Researcher: A lone tryptophan sits among the many arginines of this site on an ArsR family transcriptional regulator from Thermofilum sp.

The target sequence is: MNAEEVLARKPWLLPFLYAILQGVEARAGPLSKALGVKRQVAKAALRELAKIGALEGYSLKRELAEWLERQSIAVKGRRALWRKGQTYVLAVARRNRVSIYTLPADLVDKVETLLKSCEEVSAADAASTLGCSPLAASRALQVLIVLGKVKRVGRLYRYA

The starting design, a 73-residue minibinder, is: GIEEARRRIEEGDLEVLEVAADYAYWVAQGGGSMPYQENPPSPDSYSVEELLAAFDALSDEDKEDLAADIAAL

Predicted structure:
Amino acid sequence: MNAEEVLARKPWLLPFLYAILQGVEARAGPLSKALGVKRQVAKAALRELAKIGALEGYSLKRELAEWLERQSIAVKGRRALWRKGQTYVLAVARRNRVSIYTLPADLVDKVETLLKSCEEVSAADAASTLGCSPLAASRALQVLIVLGKVKRVGRLYRYA
Amino acid sequence: GIEEARRRIEEGDLEVLEVAADYAYWVAQGGGSMPYQENPPSPDSYSVEELLAAFDALSDEDKEDLAADIAAL
């Protein structure tokens, strides 16, 4: 199995893979509880993981687990982040689906640099300063929060 | 709950609007033959009024699910 190719095609599996890597059993109940997804979402993820041969019992196959540990990955709650070259892939477990966002790594770097020079900034102020959309700035800030580099206080973001 | 989620959409916080827009798009796609969505449309494609109308048109179950998504932010 080519794990990188599978994740490039099915990034929605990322939150489930990392939950299992961190010790959650590969079963619908535990995954649903850990990620806040409905059981049917967890069942769908388990079916896909079984199809690609990712599982051994309730755990990941050793080779896949070792490969995942070597990746540029961050996890915070329901958010799983994977850096694929010059792109961040952010997968967010929701109640009935997984939302997948991709954004340029250089945008994240620019937002981080801005926050190192400012005490705090809103997503709108960051967008205005960097010449990007407010949504792009908000997504970059969410990536930085998952990386543990930024903290949100109300509607403002601070370098942590 | 549902009333708090509606209030937060009305307030217009970008993270909340993103989740509401993601949900509206997901419902419009038929609600998930696959349980995922990639790069859903920007909330900038919708007004707050459009997102509130979309929220109000959801079934009670869908309202509860979206409210849970918003509460998890």

How do they fit together?

Modeller: All structures and binding effects here are computed predictions, not experimental findings. A short binder strand pairs with the target's backbone at V98 and I100, beside that tryptophan, W12. The binder's second and fourth helices present acidic side chains to target arginines.

Researcher: Does E to Y at position 15 make the binder weaker?

Modeller: No, predicted binding is about unchanged. Near the start of the second helix, the glutamate forms a salt bridge with target R152 and a hydrogen bond with Y157. Tyrosine gives those up but still rests against target Q142 and R152, and a new hydrogen bond to R79 may compensate. The starting design stays.

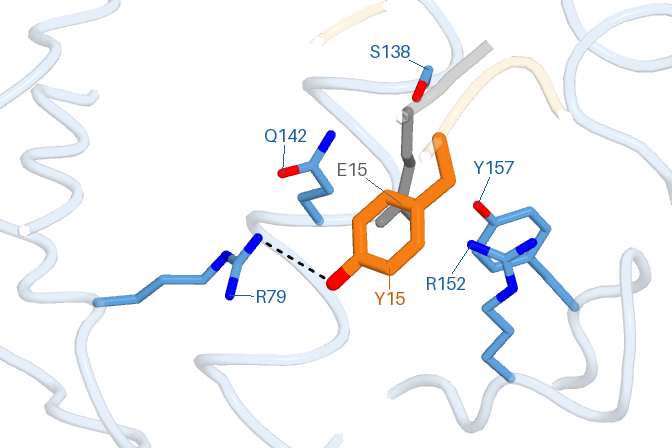
E to Y at position 15, with the old side chain gray, the new one orange, and target residues including R79, Q142 and R152 blue. Each close-up shows one of several predicted models, with close polar atoms joined by dashes; the text follows the consensus of the predictions, so the two can differ.

Researcher: What's the verdict on E to P at position 15?

Modeller: Favourable: predicted binding improves. Proline keeps only the packing against target R152, and hydrogen bonds from binder E18 to target Q142 and binder Q37 to target R97 disappear. The contacts don't explain the gain, though proline often suits a helix's first turn. This becomes the best design so far.

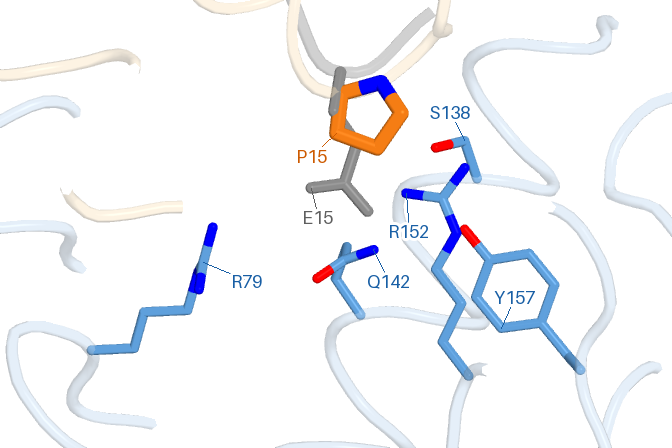
E to P at position 15, with target Q142, R152 and Y157.

Researcher: Where does Q to V at position 37 stand relative to that design?

Modeller: Ahead in predicted binding, so it is carried forward. Both residues make the strand's backbone hydrogen bonds to target V98 and I100, but valine adds packing against R97 and S99. Its branched side chain also favors strand geometry, which may steady the pairing.

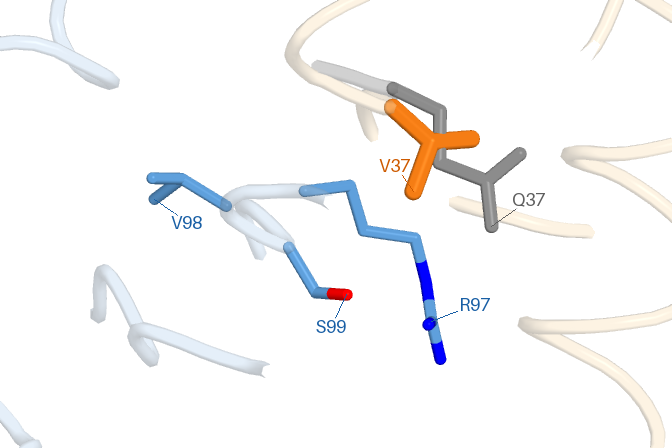
Q to V at position 37, with target R97, V98 and S99.

Researcher: Will going back, P to E at position 15, let the binder engage more strongly?

Modeller: No, it is expected to bind about as strongly. The salt bridge to target R152 and hydrogen bond to Y157 return, while binder V37 loses its contact with target R97. Proline's earlier advantage may depend on the surrounding sequence, but it stays.

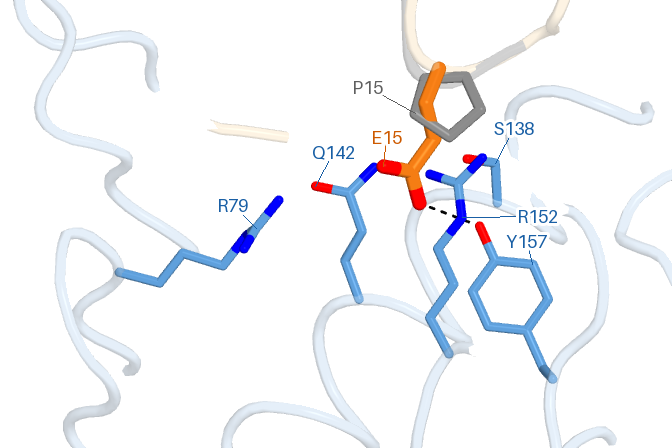
P to E at position 15, with target Q142, R152 and Y157.

Researcher: How's binding affected by V to L at position 19?

Modeller: Negatively, in the prediction. This second-helix valine only grazes target R94 and R97. Leucine presses against R94, while binder V37 and D69 lose contacts with target R97, and binder E18 leaves target Y101. The extra bulk may disturb its neighbours, despite some new contacts. Valine stays.

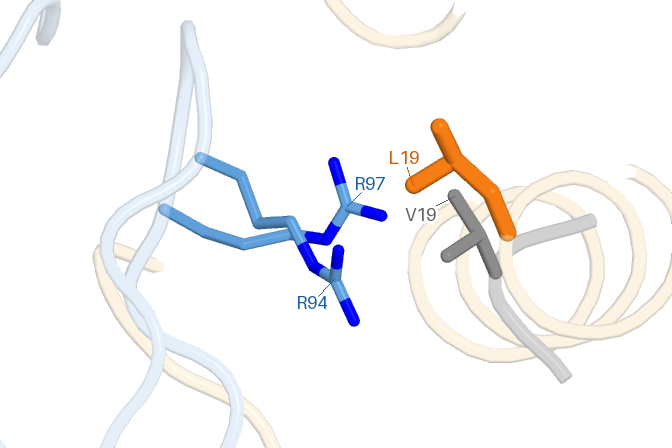
V to L at position 19, with target R94 and R97.

Researcher: Does P to L at position 43 weaken binding?

Modeller: No, computed binding is essentially unchanged. Either loop residue lies against target L135, so a larger nonpolar side chain seems to add nothing. Proline is retained.

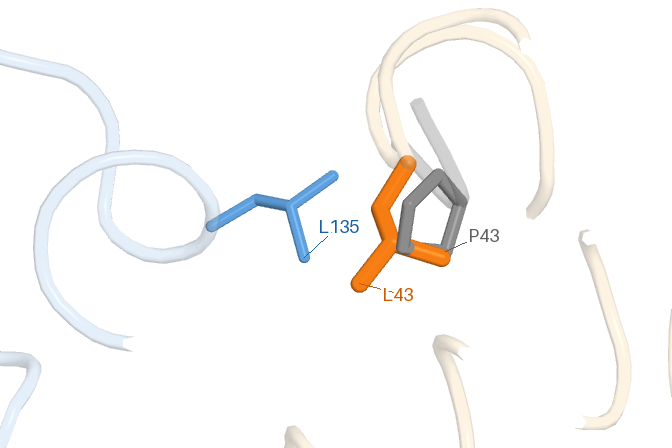
P to L at position 43, with target L135.

Researcher: What's the verdict on M to L at position 34?

Modeller: Neutral, with similar predicted binding. Methionine, in the loop before the strand, brushes target N96 and R97, and leucine brushes only N96. Neither appears to contribute much, and the substitution is dropped.

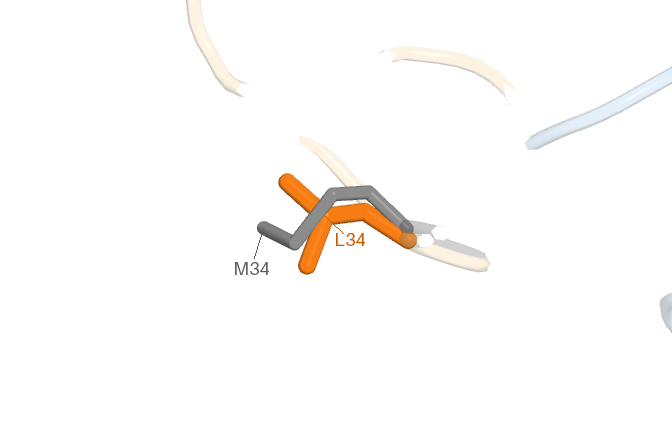
M to L at position 34, with no target residue near enough to draw.

Researcher: Where does P to D at position 35 stand against the best design so far?

Modeller: Level in modelled binding, so proline stays. Aspartate loses this loop position's contact with target A44 but preserves the packing against W12 and the backbone hydrogen bond to V98. Those shared contacts may be what matters.

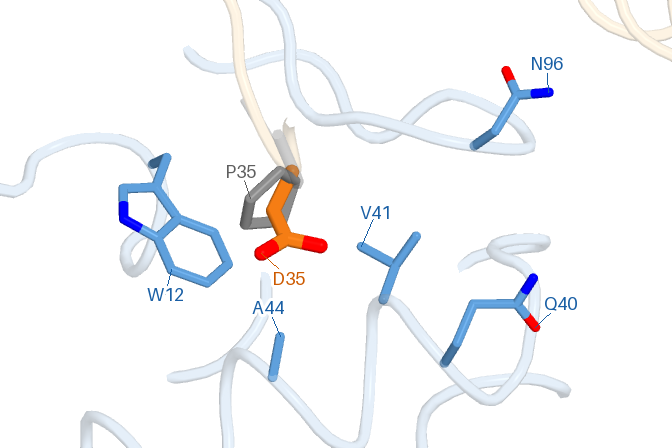
P to D at position 35, with target W12, V41 and A44.

Researcher: Will E to Q at position 38 strengthen engagement?

Modeller: No, predicted strength is about the same. Both side chains sit on the strand against target I100, suggesting that this contact doesn't need the charge. Glutamate remains.

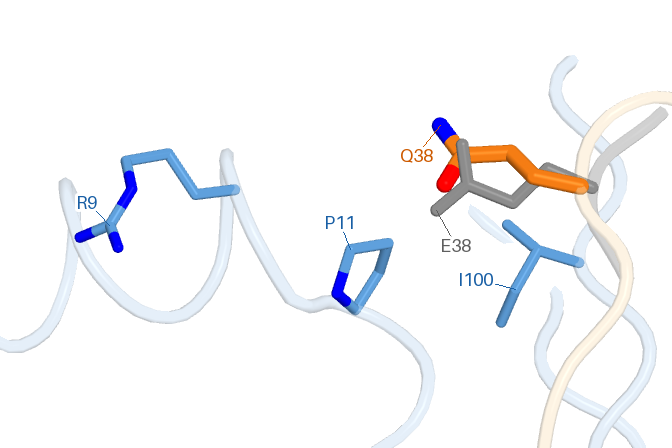
E to Q at position 38, with target R9, P11 and I100.

Researcher: How's binding affected by combining E to W at position 18, D to T at position 22 and V to Y at position 37?

Modeller: Negatively, by prediction. On the second helix, E18 forms a salt bridge with target R139, and D22 pairs with target R97 while hydrogen bonding to S99 and Y101. Neither replacement holds a steady contact, nor does the tyrosine, which loses valine's strand pairing. Lost charge and added bulk could both matter, but their effects can't be separated. None is kept.

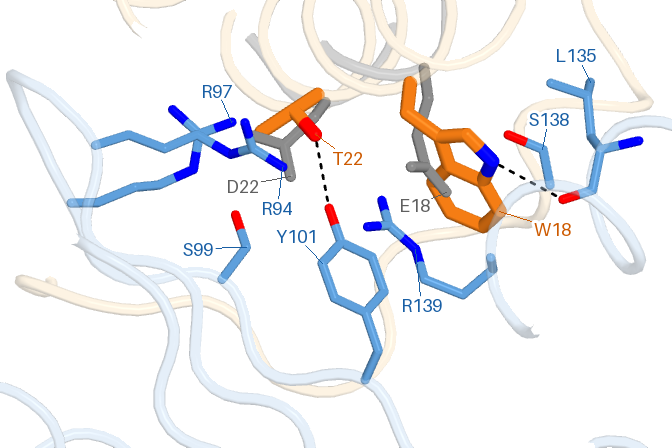
E to W at position 18 and D to T at position 22, with target R97, S99, Y101 and R139.

Researcher: Does V to K at position 19 make this a weaker binder?

Modeller: Yes, it is predicted to be far weaker. Where valine makes only glancing contact, lysine puts a positive charge near target R94, so repulsion is a likely cause. Further off, binder E11 loses its hydrogen bond to target R155, and binder D13 its salt bridge to target R152. Valine stays.

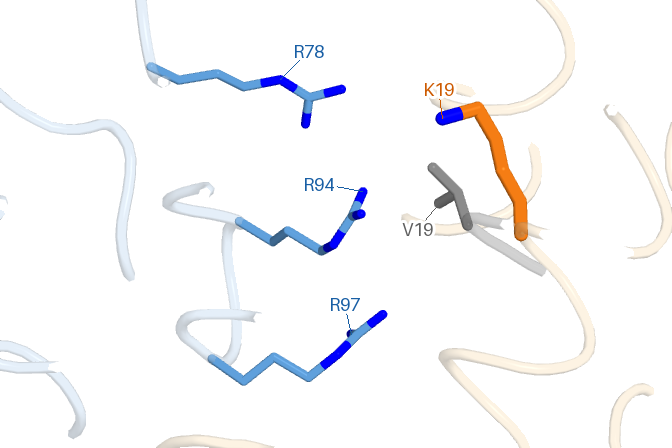
V to K at position 19, with target R78, R94 and R97.

Researcher: What's the verdict on E to D at position 18, Y to D at position 25 and P to V at position 43 together?

Modeller: Favourable: computed binding improves, making this the best design so far. The shorter acid at 18 keeps the salt bridge to target R139 but stops packing against Y101 and L135. At 25, further along that helix, tyrosine has no steady contact, whereas aspartate pairs with target R97. Valine meets target L135 as proline does. The added negative charge plausibly suits this basic surface, but no substitution can take the credit alone.

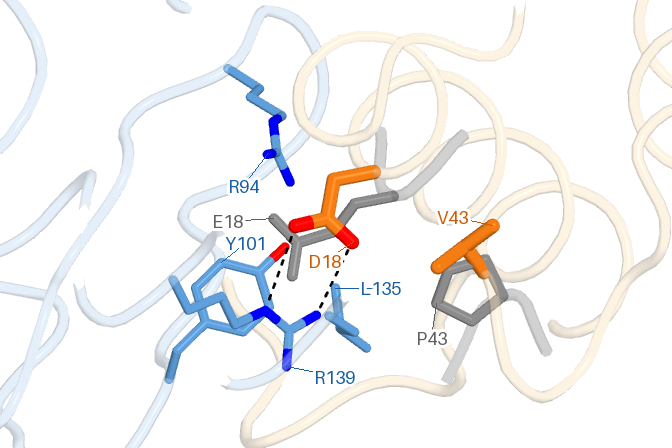
E to D at position 18 and P to V at position 43, with target Y101, L135 and R139.

Researcher: Where does D to G at position 18 stand relative to that design?

Modeller: Behind it in predicted binding. Glycine loses the salt bridge to target R139 and scarcely reaches L135. The missing charge probably matters, and glycine may also loosen the helix. Aspartate is retained.

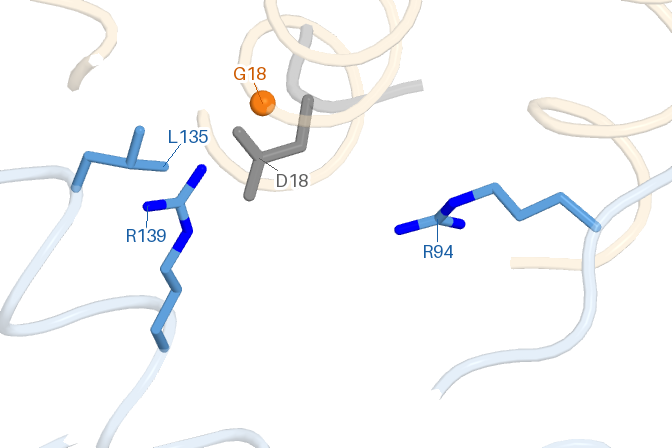
D to G at position 18, with target R94, L135 and R139.

Researcher: Will G to H at position 32, S to Q at position 42 and D to Y at position 65 let it engage more strongly?

Modeller: No, less strongly, as modelled. In the loops, histidine loses glycine's faint contact with target Q40, while glutamine settles against target L135. On the fourth helix, tyrosine lies against target G36 and R95 but forfeits aspartate's salt bridges to K38 and R95. That loss is a plausible cause, though it isn't isolated. The design is set aside.

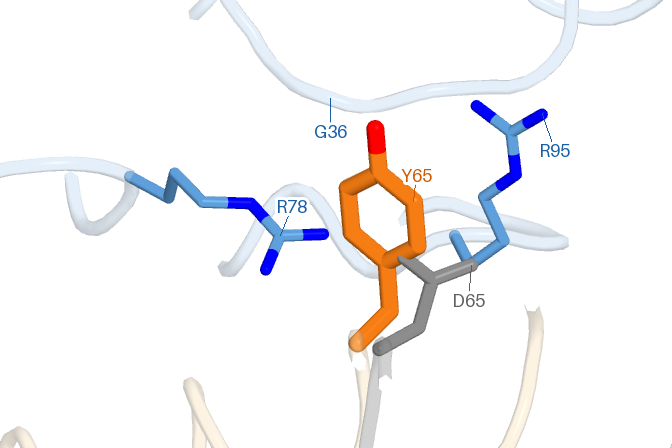
D to Y at position 65, with the old binder laid onto the new pose and target G36, R78 and R95.

Researcher: How's binding affected by D to Q at position 18, V to D at position 19 and Y to E at position 23?

Modeller: Very negatively, according to the prediction, so none is kept. Beforehand, binder D18 pairs with target R139, while the other two second-helix residues only skim the surface. The new design can't be placed reliably on the target, so its contacts offer no explanation. Extra negative charge alone is apparently insufficient.

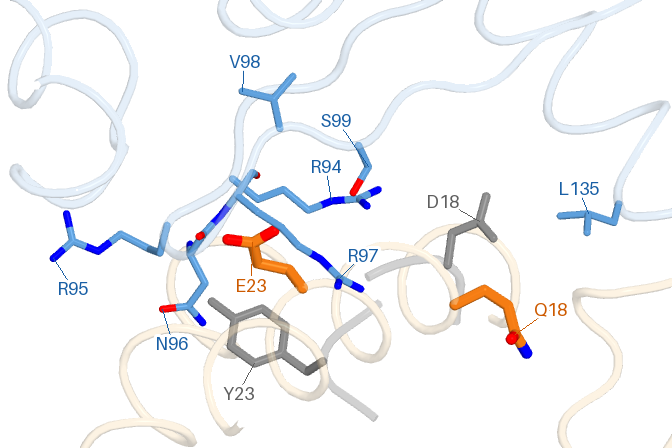
D to Q at position 18 and Y to E at position 23, laid onto the earlier design's pose, with target R94, R95, N96 and R97.

Researcher: Does V to L at position 19 weaken the best design so far, now that its helix has changed?

Modeller: Yes, predicted binding is weaker here too. Leucine again turns a light touch on target R94 into packing, and binder D18 gains contact with target L135. Nothing is lost, so the contacts don't explain the result, although limited room would fit both leucine designs. Valine stays.

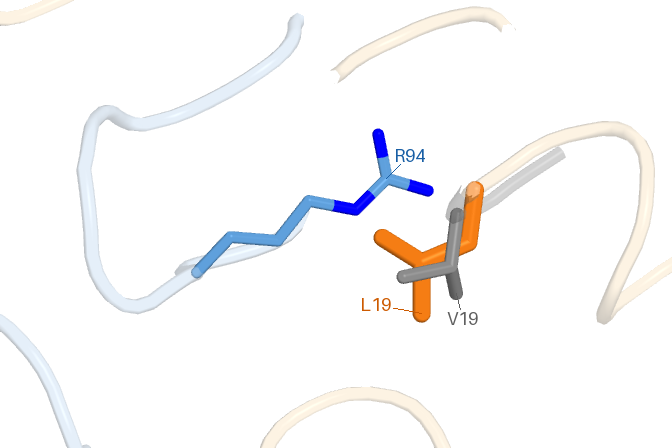
V to L at position 19, with target R94.

Researcher: What's the verdict on G to Q at position 12, P to V at position 15 and D to N at position 65?

Modeller: Unfavourable, with weaker expected binding. Glutamine loses the loop glycine's slight contact with target R155, and valine preserves proline's packing against target R152. Asparagine still touches target R95 but lacks the salt bridges to it and K38. This again suggests that charge at binder position 65 matters, though the accompanying substitutions could be responsible. All are dropped.

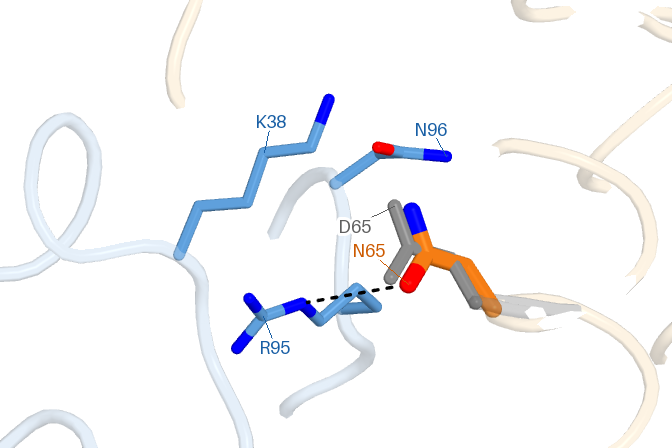
D to N at position 65, with target K38, R95 and N96.

Researcher: Where does S to L at position 33 stand against the best design so far?

Modeller: Level in predicted binding. The loop serine hardly reaches target Q40, whereas leucine rests against it, and binder E11 gains a salt bridge to target R155. These peripheral contacts seem to add little, so serine remains.

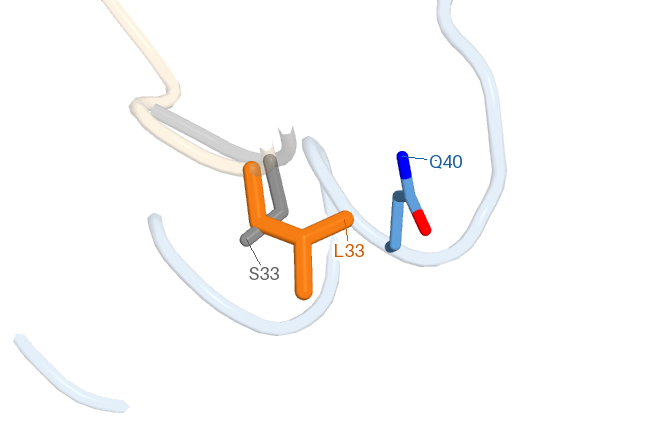
S to L at position 33, with target Q40.

Researcher: Which design is best overall?

Modeller: The one carrying E to P at position 15, E to D at position 18, Y to D at position 25, Q to V at position 37 and P to V at position 43. It is predicted to bind far better than the starting design, with a confidently modelled interface.

Its sequence is: GIEEARRRIEEGDLPVLDVAADYADWVAQGGGSMPYVENPPSVDSYSVEELLAAFDALSDEDKEDLAADIAAL

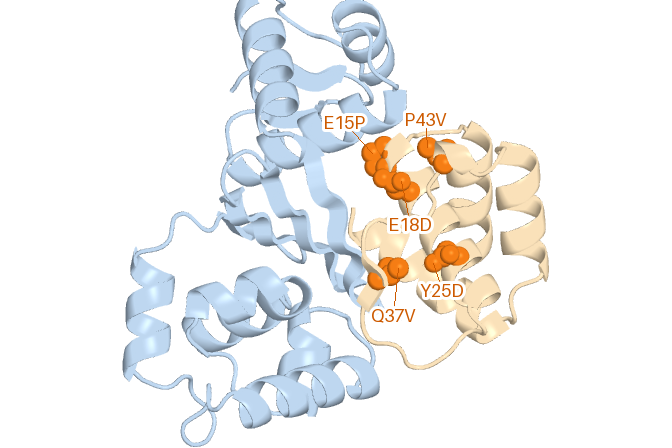
The whole final complex, with the target pale blue, the binder pale orange and side chains that differ from the start as orange spheres.

Researcher: What does this target want from a binder?

Modeller: The predictions favor backbone pairing from binder positions 35 to 39 with target V98 and I100, with valine at 37 and packing against target W12. Around that, they favor well-placed acids: binder 18 facing target R139, 22 and 25 near target R97, and 65 facing target K38 and R95. Among those acids, only position 18 has support from a substitution made alone.

On the binder, proline suits 15, though its advantage varies, and 43 accepts several nonpolar side chains against target L135. Positions 33, 34, 35 and 38 tolerate the substitutions described without predicted gain. The predictions argue against removing the acids or disrupting the strand pairing, and they favor keeping binder position 19 small and uncharged, avoiding leucine and especially lysine beside target R94.